# Recognition of fungal ubiquitin-related modifier 1 by an antibody Fv

Ubiquitin-related modifier 1 is a small ubiquitin-like protein that carries sulfur for tRNA modification. The target here is a fungal form.

Target sequence: MTDSIPIAVEFTGGLELLFSNQRKHQVALPASNPEGTPSTVGYLVKWLCENLIKDPRKEMFVLDDSVRPGILVLINDADWELEGEEKYELQANDEIVFVSTLHGG

The site combines hydrophobic strand residues with acidic loops and a short helix. The binder is an antibody Fv made of heavy-chain (HC) and light-chain (LC) variable domains.

Starting Fv: VH: QVQLVQSGAEVKKPGSSVKVSCKASGYNFTNSAIHWVRQAPGQGLEWMGIILIRRQKPYYNQRFKGRVTITADESTSTAYMELSSLRSEDTAVYYCARRSIEAFALAYWGQGTLVTVSS VL: DIVMTQTPLSLSVTPGQPASISCRSSQSFGLKYSFTLLHWYLQKPGQSPQLLIYKVSNRFSGVPDRFSGSGSGTDFTLKISRVEAEDVGVYYCMQSEGYPWTFGQGTKLEIK

Numbering is sequential along each chain and follows no antibody scheme. Binder residues carry the prefix HC or LC, and unprefixed residues belong to the target. All structures, and all effects on binding, are computed rather than measured. Each candidate is made from and compared with the best design so far, called the parent.

## 1. LC K32D

In CDR-L1, LC K32 forms a salt bridge with target E81 and a backbone hydrogen bond with G70. Substitution by aspartate is predicted to be deleterious, and the parent stands. The new residue makes no lasting contact, and nearby LC S34 loses its bonds to G70. A short, negative side chain probably suits this acidic surface poorly.

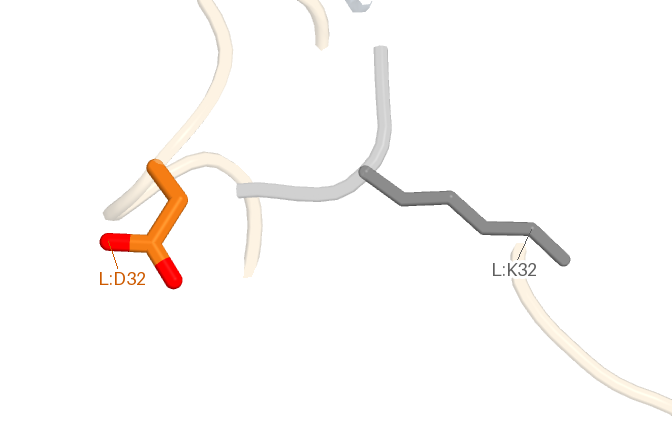
LC K32D, with the old binder overlaid on the new pose, the old side chain gray and the new one orange; target residues, blue in other close-ups, are too distant to appear. Each close-up shows one of several predicted models, with close polar atoms joined by dashes; the text goes by what most predictions agree on, which may be fewer bonds.

## 2. HC R55Y

HC R55, in CDR-H2, pairs with E83 and rests against Y88. The tyrosine candidate is expected to be a weaker binder and is set aside. Its ring touches both residues and it hydrogen-bonds to N76, Y88 and D94, while HC K57 takes over the bridge to E83. These gains apparently fail to offset the lost charge and losses elsewhere, including the bridge from HC R99 to D79.

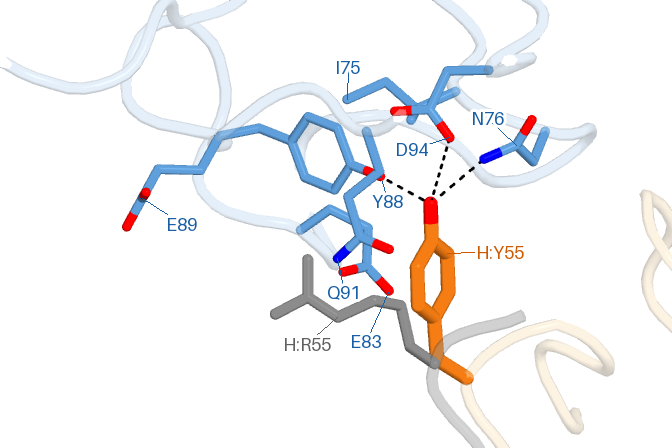
HC R55Y among target residues including N76, E83, Y88 and D94.

## 3. HC N31Q and HC L52Y

HC N31, in CDR-H1, lies against N76 and hydrogen-bonds to E95 and the N93 backbone. HC L52, in CDR-H2, contacts A78, L82 and E83. Together the substitutions are predicted to destabilize the complex greatly, and neither is kept.

The glutamine only grazes D77, the tyrosine meets D77, A78 and L82, and salt bridges to D77 and E83 disappear. The larger side chains may disturb a closely fitted polar network, though their effects cannot be separated.

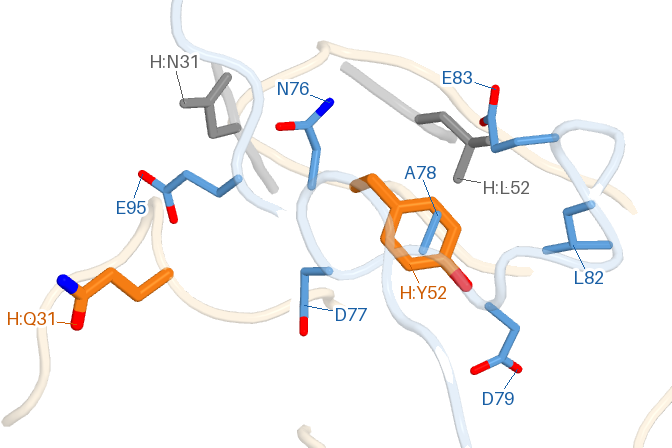
HC L52Y and HC N31Q with target residues including N76, D77, L82 and E95.

## 4. LC S34T and LC S96N

LC S34, in CDR-L1, hydrogen-bonds to S100 and the backbones of G70 and T101. LC S96, in CDR-L3, has no persistent target contact. The pair is predicted to be beneficial, and this candidate becomes the parent.

Threonine keeps bonds to all three partners and adds packing against G70, while the asparagine stays off the target. Either that packing or an indirect effect on loop shape could be responsible.

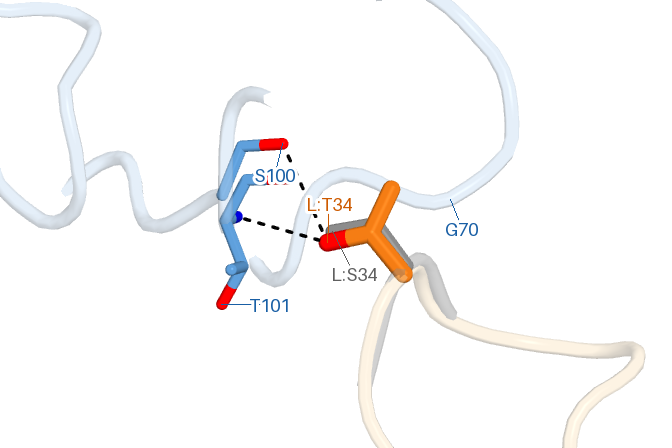
LC S34T beside target G70, S100 and T101.

## 5. HC R54W and LC Y99V

HC R54, in CDR-H2, forms a salt bridge with D94 and bonds to the N93 backbone. LC Y99, in CDR-L3, hydrogen-bonds to D79 and touches L82. This combination is predicted to be very harmful and is dropped.

Tryptophan settles against I75, N76, A78 and E83, valine loses hold of the target, and the backbone bond from HC A33 to D77 breaks. Added bulk at one position and lost reach at the other may both contribute.

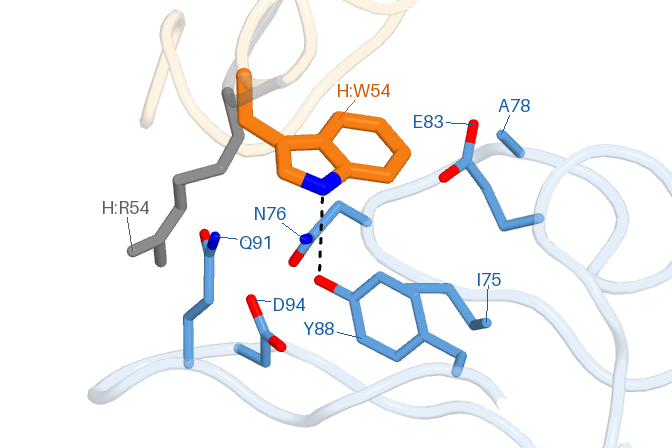
HC R54W with target residues including I75, N76, E83, Y88 and D94.

## 6. LC T34S

LC T34, which contacts G70, S100 and T101, returns to serine. The reversal is predicted to be neutral, so the parent retains threonine. Serine still bonds to the G70 and T101 backbones. The extra methyl group thus seems to matter little, which points to LC S96N as the likelier source of the gain in candidate 4, although no target contact explains it.

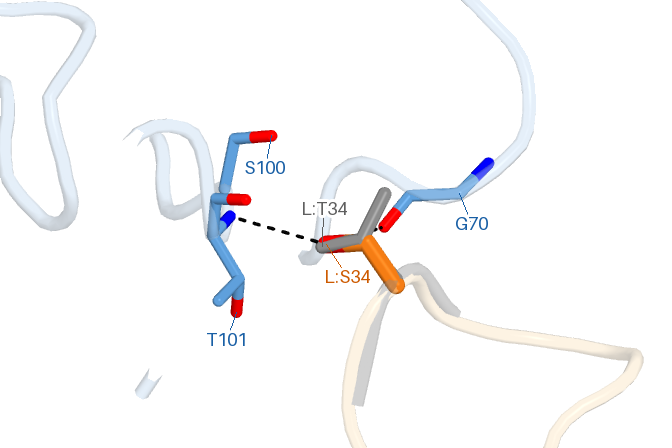
LC T34S beside target G70, S100 and T101.

## 7. LC F29L and LC T36I

Neither of these CDR-L1 residues is in steady contact with the target. Replacing both is predicted to stabilize the complex, and the candidate becomes the parent. The new side chains also stay off the target, but LC T34 gains hydrogen bonds to T101, while HC F104 loses touch with L72. One or both substitutions may help CDR-L1 present its contact residues.

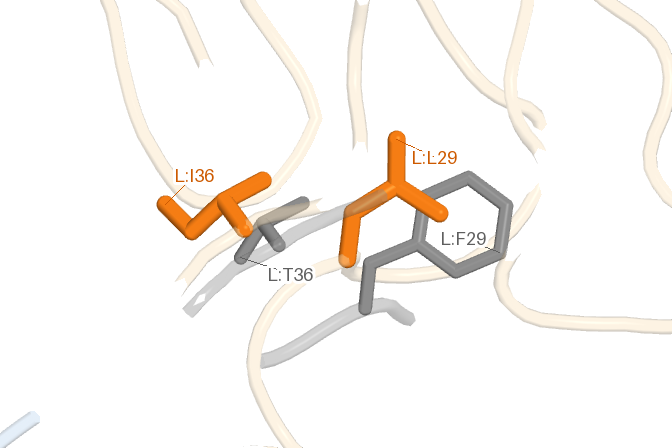
LC F29L and LC T36I, with no target residue near enough to be drawn.

## 8. HC R54Y and LC F35W

HC R54 pairs with D94, and LC F35, in CDR-L1, covers the hydrophobic strand residues L72 and V99. A much weaker binder is expected from the two substitutions, so the parent is unchanged.

Tyrosine trades the salt bridge for contacts with Q91 and the A92 backbone. Tryptophan lies on V99 and T101, and its neighbour LC T34 lets go of G70. The larger ring may displace CDR-L1, but the tyrosine could share the responsibility.

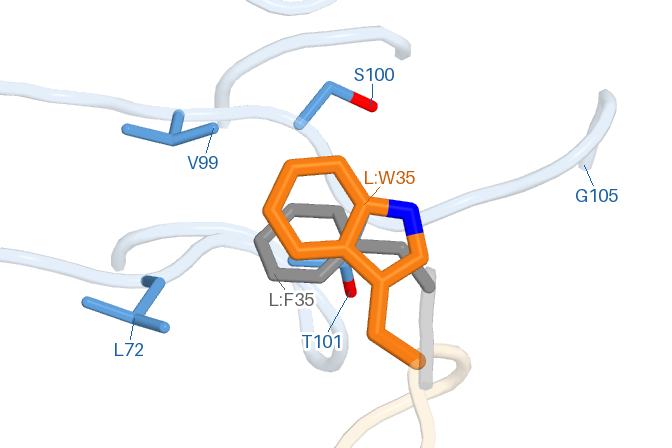
LC F35W with target L72, V99, S100, T101 and G105.

## 9. LC K32L

Leucine replaces LC K32, the salt-bridge partner of E81. The change is predicted to be harmful and is not adopted. Leucine merely brushes G70, and LC T34 loses its added bonds to T101. Since both an acidic and a nonpolar replacement fall short, this position probably needs the charge and reach of lysine.

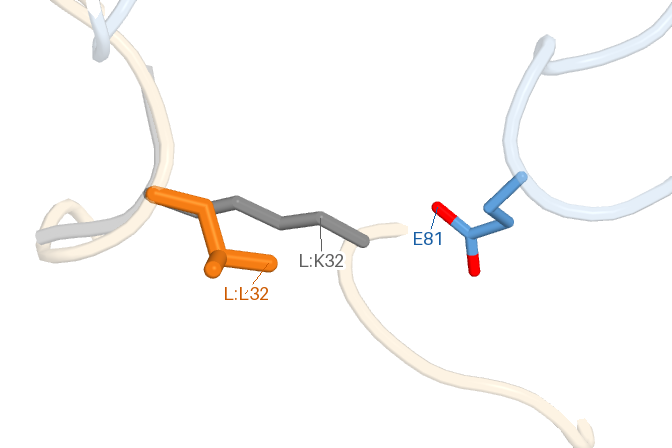
LC K32L near target E81.

## 10. HC R54H

HC R54, bridged to D94, becomes histidine. This substitution is predicted to be harmless, though without advantage, and arginine stays. Histidine rests on Q91, while HC N31 shifts a hydrogen bond from E95 to N76. The D94 bridge therefore appears dispensable, and its loss alone is unlikely to explain candidates 5 and 8.

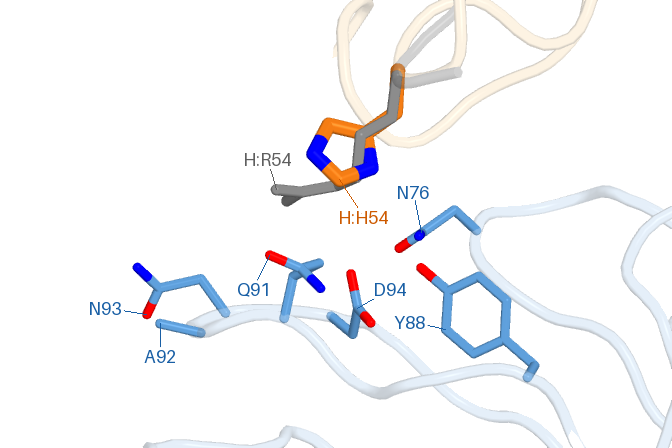
HC R54H with target residues including N76, Q91 and D94.

## 11. HC L52A and LC F35Y

HC L52 sits against A78, L82 and E83, and LC F35 against L72 and V99. The double substitution is expected to bind about as well as the parent, which is retained.

Alanine makes only glancing contacts. Tyrosine leaves L72 but lies along V99, S100 and T101 and hydrogen-bonds to the G13 backbone. Both changes may be tolerated, or a gain at one position may mask a loss at the other.

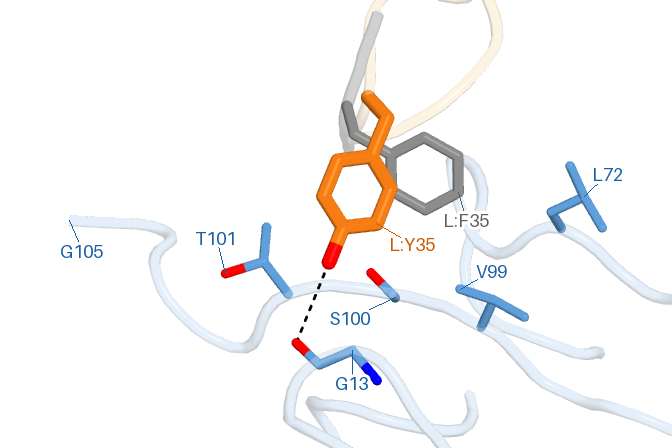
LC F35Y with target residues including G13, L72, V99 and T101.

## 12. LC T34N and LC F35W

LC T34 bonds to G70, S100 and T101, next to where LC F35 meets L72 and V99. Changing the two together is predicted to be strongly deleterious, and the candidate is discarded.

Asparagine holds G70 but loses the bonds to S100 and T101, while tryptophan touches V99 and S100. Two enlarged neighbours may crowd this part of the interface. Tryptophan here has now accompanied two large setbacks, though never as the sole change.

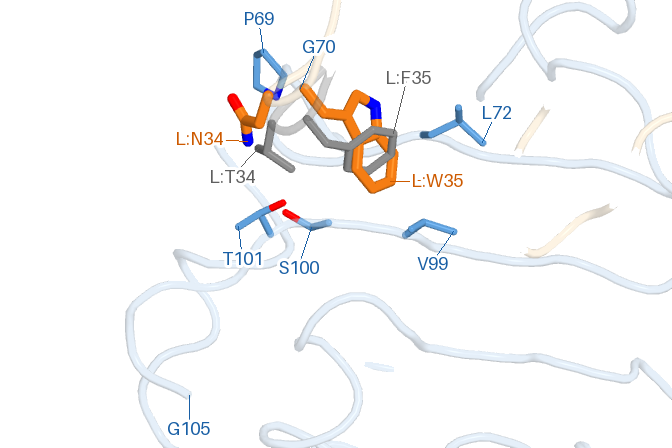
LC T34N and LC F35W with target residues including G70, L72, V99, S100 and T101.

## 13. HC I50W and HC R54Y

Within CDR-H2, HC I50 touches L82 and HC R54 pairs with D94. The two aromatic substitutions are predicted to destabilize the complex severely, and the parent stands.

Tryptophan still meets L82, but HC L52 no longer does. Tyrosine turns to N76 and E83, and HC N31 loses its bonds to N93 and E95 while gaining one to N76. The combined bulk plausibly upsets the fit of both heavy-chain loops.

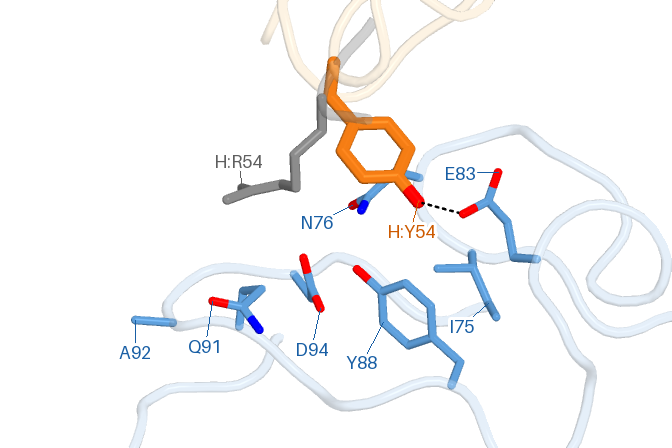
HC R54Y with target residues including N76, E83, Y88 and D94.

## 14. HC F104L

HC F104, in CDR-H3, lies on the strand residues L74 and V99. Leucine here is predicted to be helpful, and this candidate becomes the parent. The new side chain contacts L72 instead, and LC T34 gives up its added bonds to T101. A smaller, more flexible hydrophobic group may fit this patch better, although the contacts alone do not account for the gain.

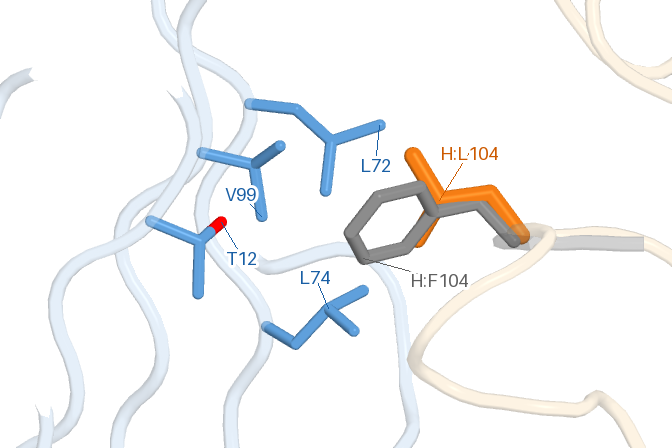
HC F104L with target T12, L72, L74 and V99.

## 15. LC Y99M

LC Y99 hydrogen-bonds to D79 and lies across D79, E81 and L82. The predicted effect of methionine is neutral, so tyrosine remains. Methionine keeps only the L82 contact, while HC R99 gains a salt bridge and a hydrogen bond with D77. Reaching L82, which valine fails to do in candidate 5, may suffice, or the new D77 contacts may compensate.

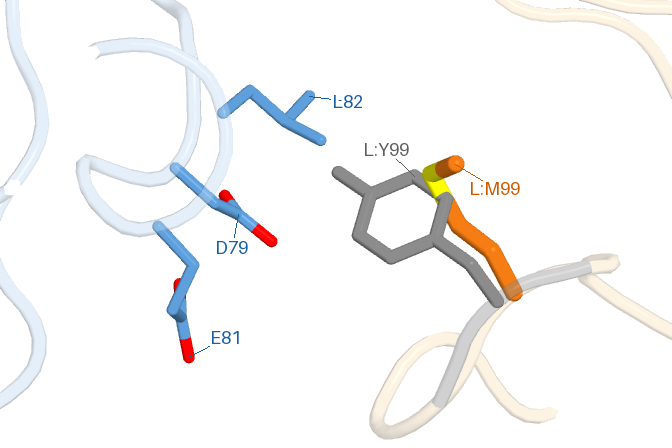
LC Y99M beside target D79, E81 and L82.

## 16. HC R98L

At the base of CDR-H3, HC R98 forms a salt bridge with D77. Leucine is predicted neither to stabilize nor to destabilize the complex and is not carried forward. It scarcely reaches D77, but adjacent HC R99 now pairs with that aspartate. The second arginine probably covers for the first.

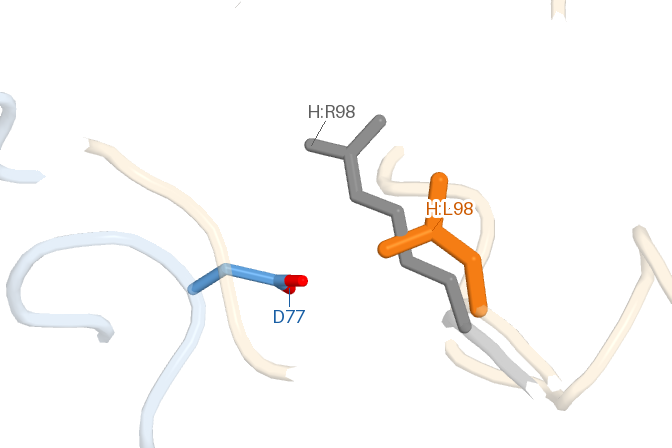
HC R98L near target D77.

## 17. HC I53T and HC K57E

In CDR-H2, HC I53 has no stable target contact and HC K57 only skims L82 and E83. The substitutions are predicted to be harmless but no help, leaving the parent in place. Neither new residue engages the target, and HC R99 again picks up D77. Even a charge reversal seems tolerable at this peripheral position.

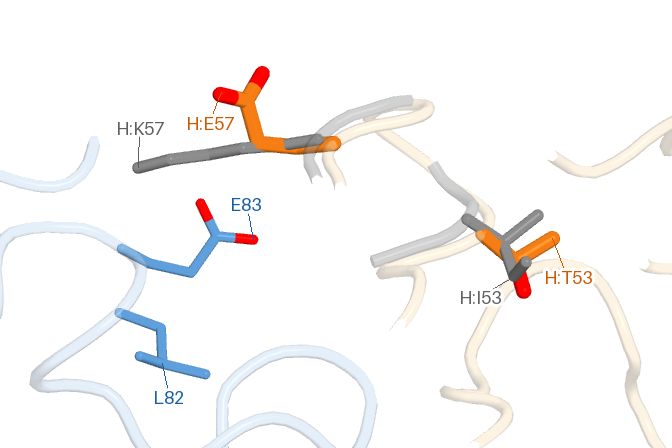
HC K57E and HC I53T with target L82 and E83.

## 18. HC N31R and LC T34S

HC N31 touches N76 and bonds to N93 and E95, while LC T34 bonds to G70, S100 and T101. This candidate is expected to be neither a stronger nor a weaker binder, and the parent is kept.

Arginine preserves the N93 bond and the packing against N76 and E95, serine retains all three partners, and HC E102 gains a salt bridge with R23. Those preserved contacts may explain the tolerance, and they suggest that length alone at HC position 31 does not explain candidate 3.

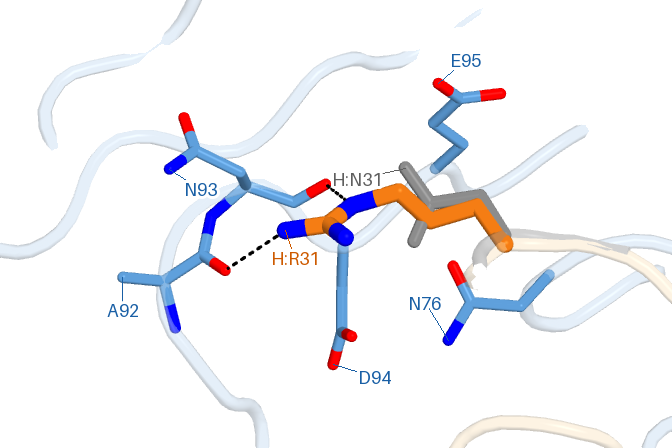
HC N31R with target N76, A92, N93, D94 and E95.

## The resulting design and the target's preferences

The best design overall is candidate 14, which carries HC F104L together with LC F29L, LC S34T, LC T36I and LC S96N. It is expected to be a much stronger binder than the starting Fv, and its interface is modelled with confidence.

Final Fv: VH: QVQLVQSGAEVKKPGSSVKVSCKASGYNFTNSAIHWVRQAPGQGLEWMGIILIRRQKPYYNQRFKGRVTITADESTSTAYMELSSLRSEDTAVYYCARRSIEALALAYWGQGTLVTVSS VL: DIVMTQTPLSLSVTPGQPASISCRSSQSLGLKYTFILLHWYLQKPGQSPQLLIYKVSNRFSGVPDRFSGSGSGTDFTLKISRVEAEDVGVYYCMQNEGYPWTFGQGTKLEIK

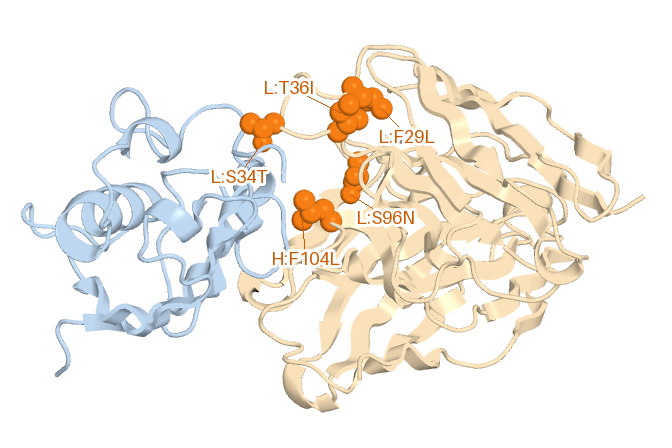
The whole final complex, with the target pale blue, the binder pale orange and side chains that differ from the start as orange spheres.

Against the acidic helix, the predictions favor long, basic side chains: LC K32 opposite E81, and HC R55 beside E83 and Y88. HC R99 pairs with D79 and seems able to stand in for HC R98 at D77. The bridge from HC R54 to D94 appears less important, since histidine serves about as well. Nearby, HC N31 supplies polar contacts to N93 and E95.

On the hydrophobic strands around L72 and V99, the predictions favor moderate size, with leucine over phenylalanine at HC position 104 and a single aromatic ring at LC position 35. A small hydroxyl residue, serine or threonine, suits LC position 34 between G70 and T101. Target L82 is surrounded by HC I50, HC L52, HC Y59 and LC Y99, the last of which can be methionine. Light-chain positions off the interface also appear to help indirectly.

The changes to avoid, by these predictions, are removing the charge of LC K32, placing tyrosine at HC position 55, and adding aromatic bulk at HC positions 50, 52 and 54 or LC position 35. The warning about bulk is less certain for any one position, because each of those large losses comes from a pair of substitutions.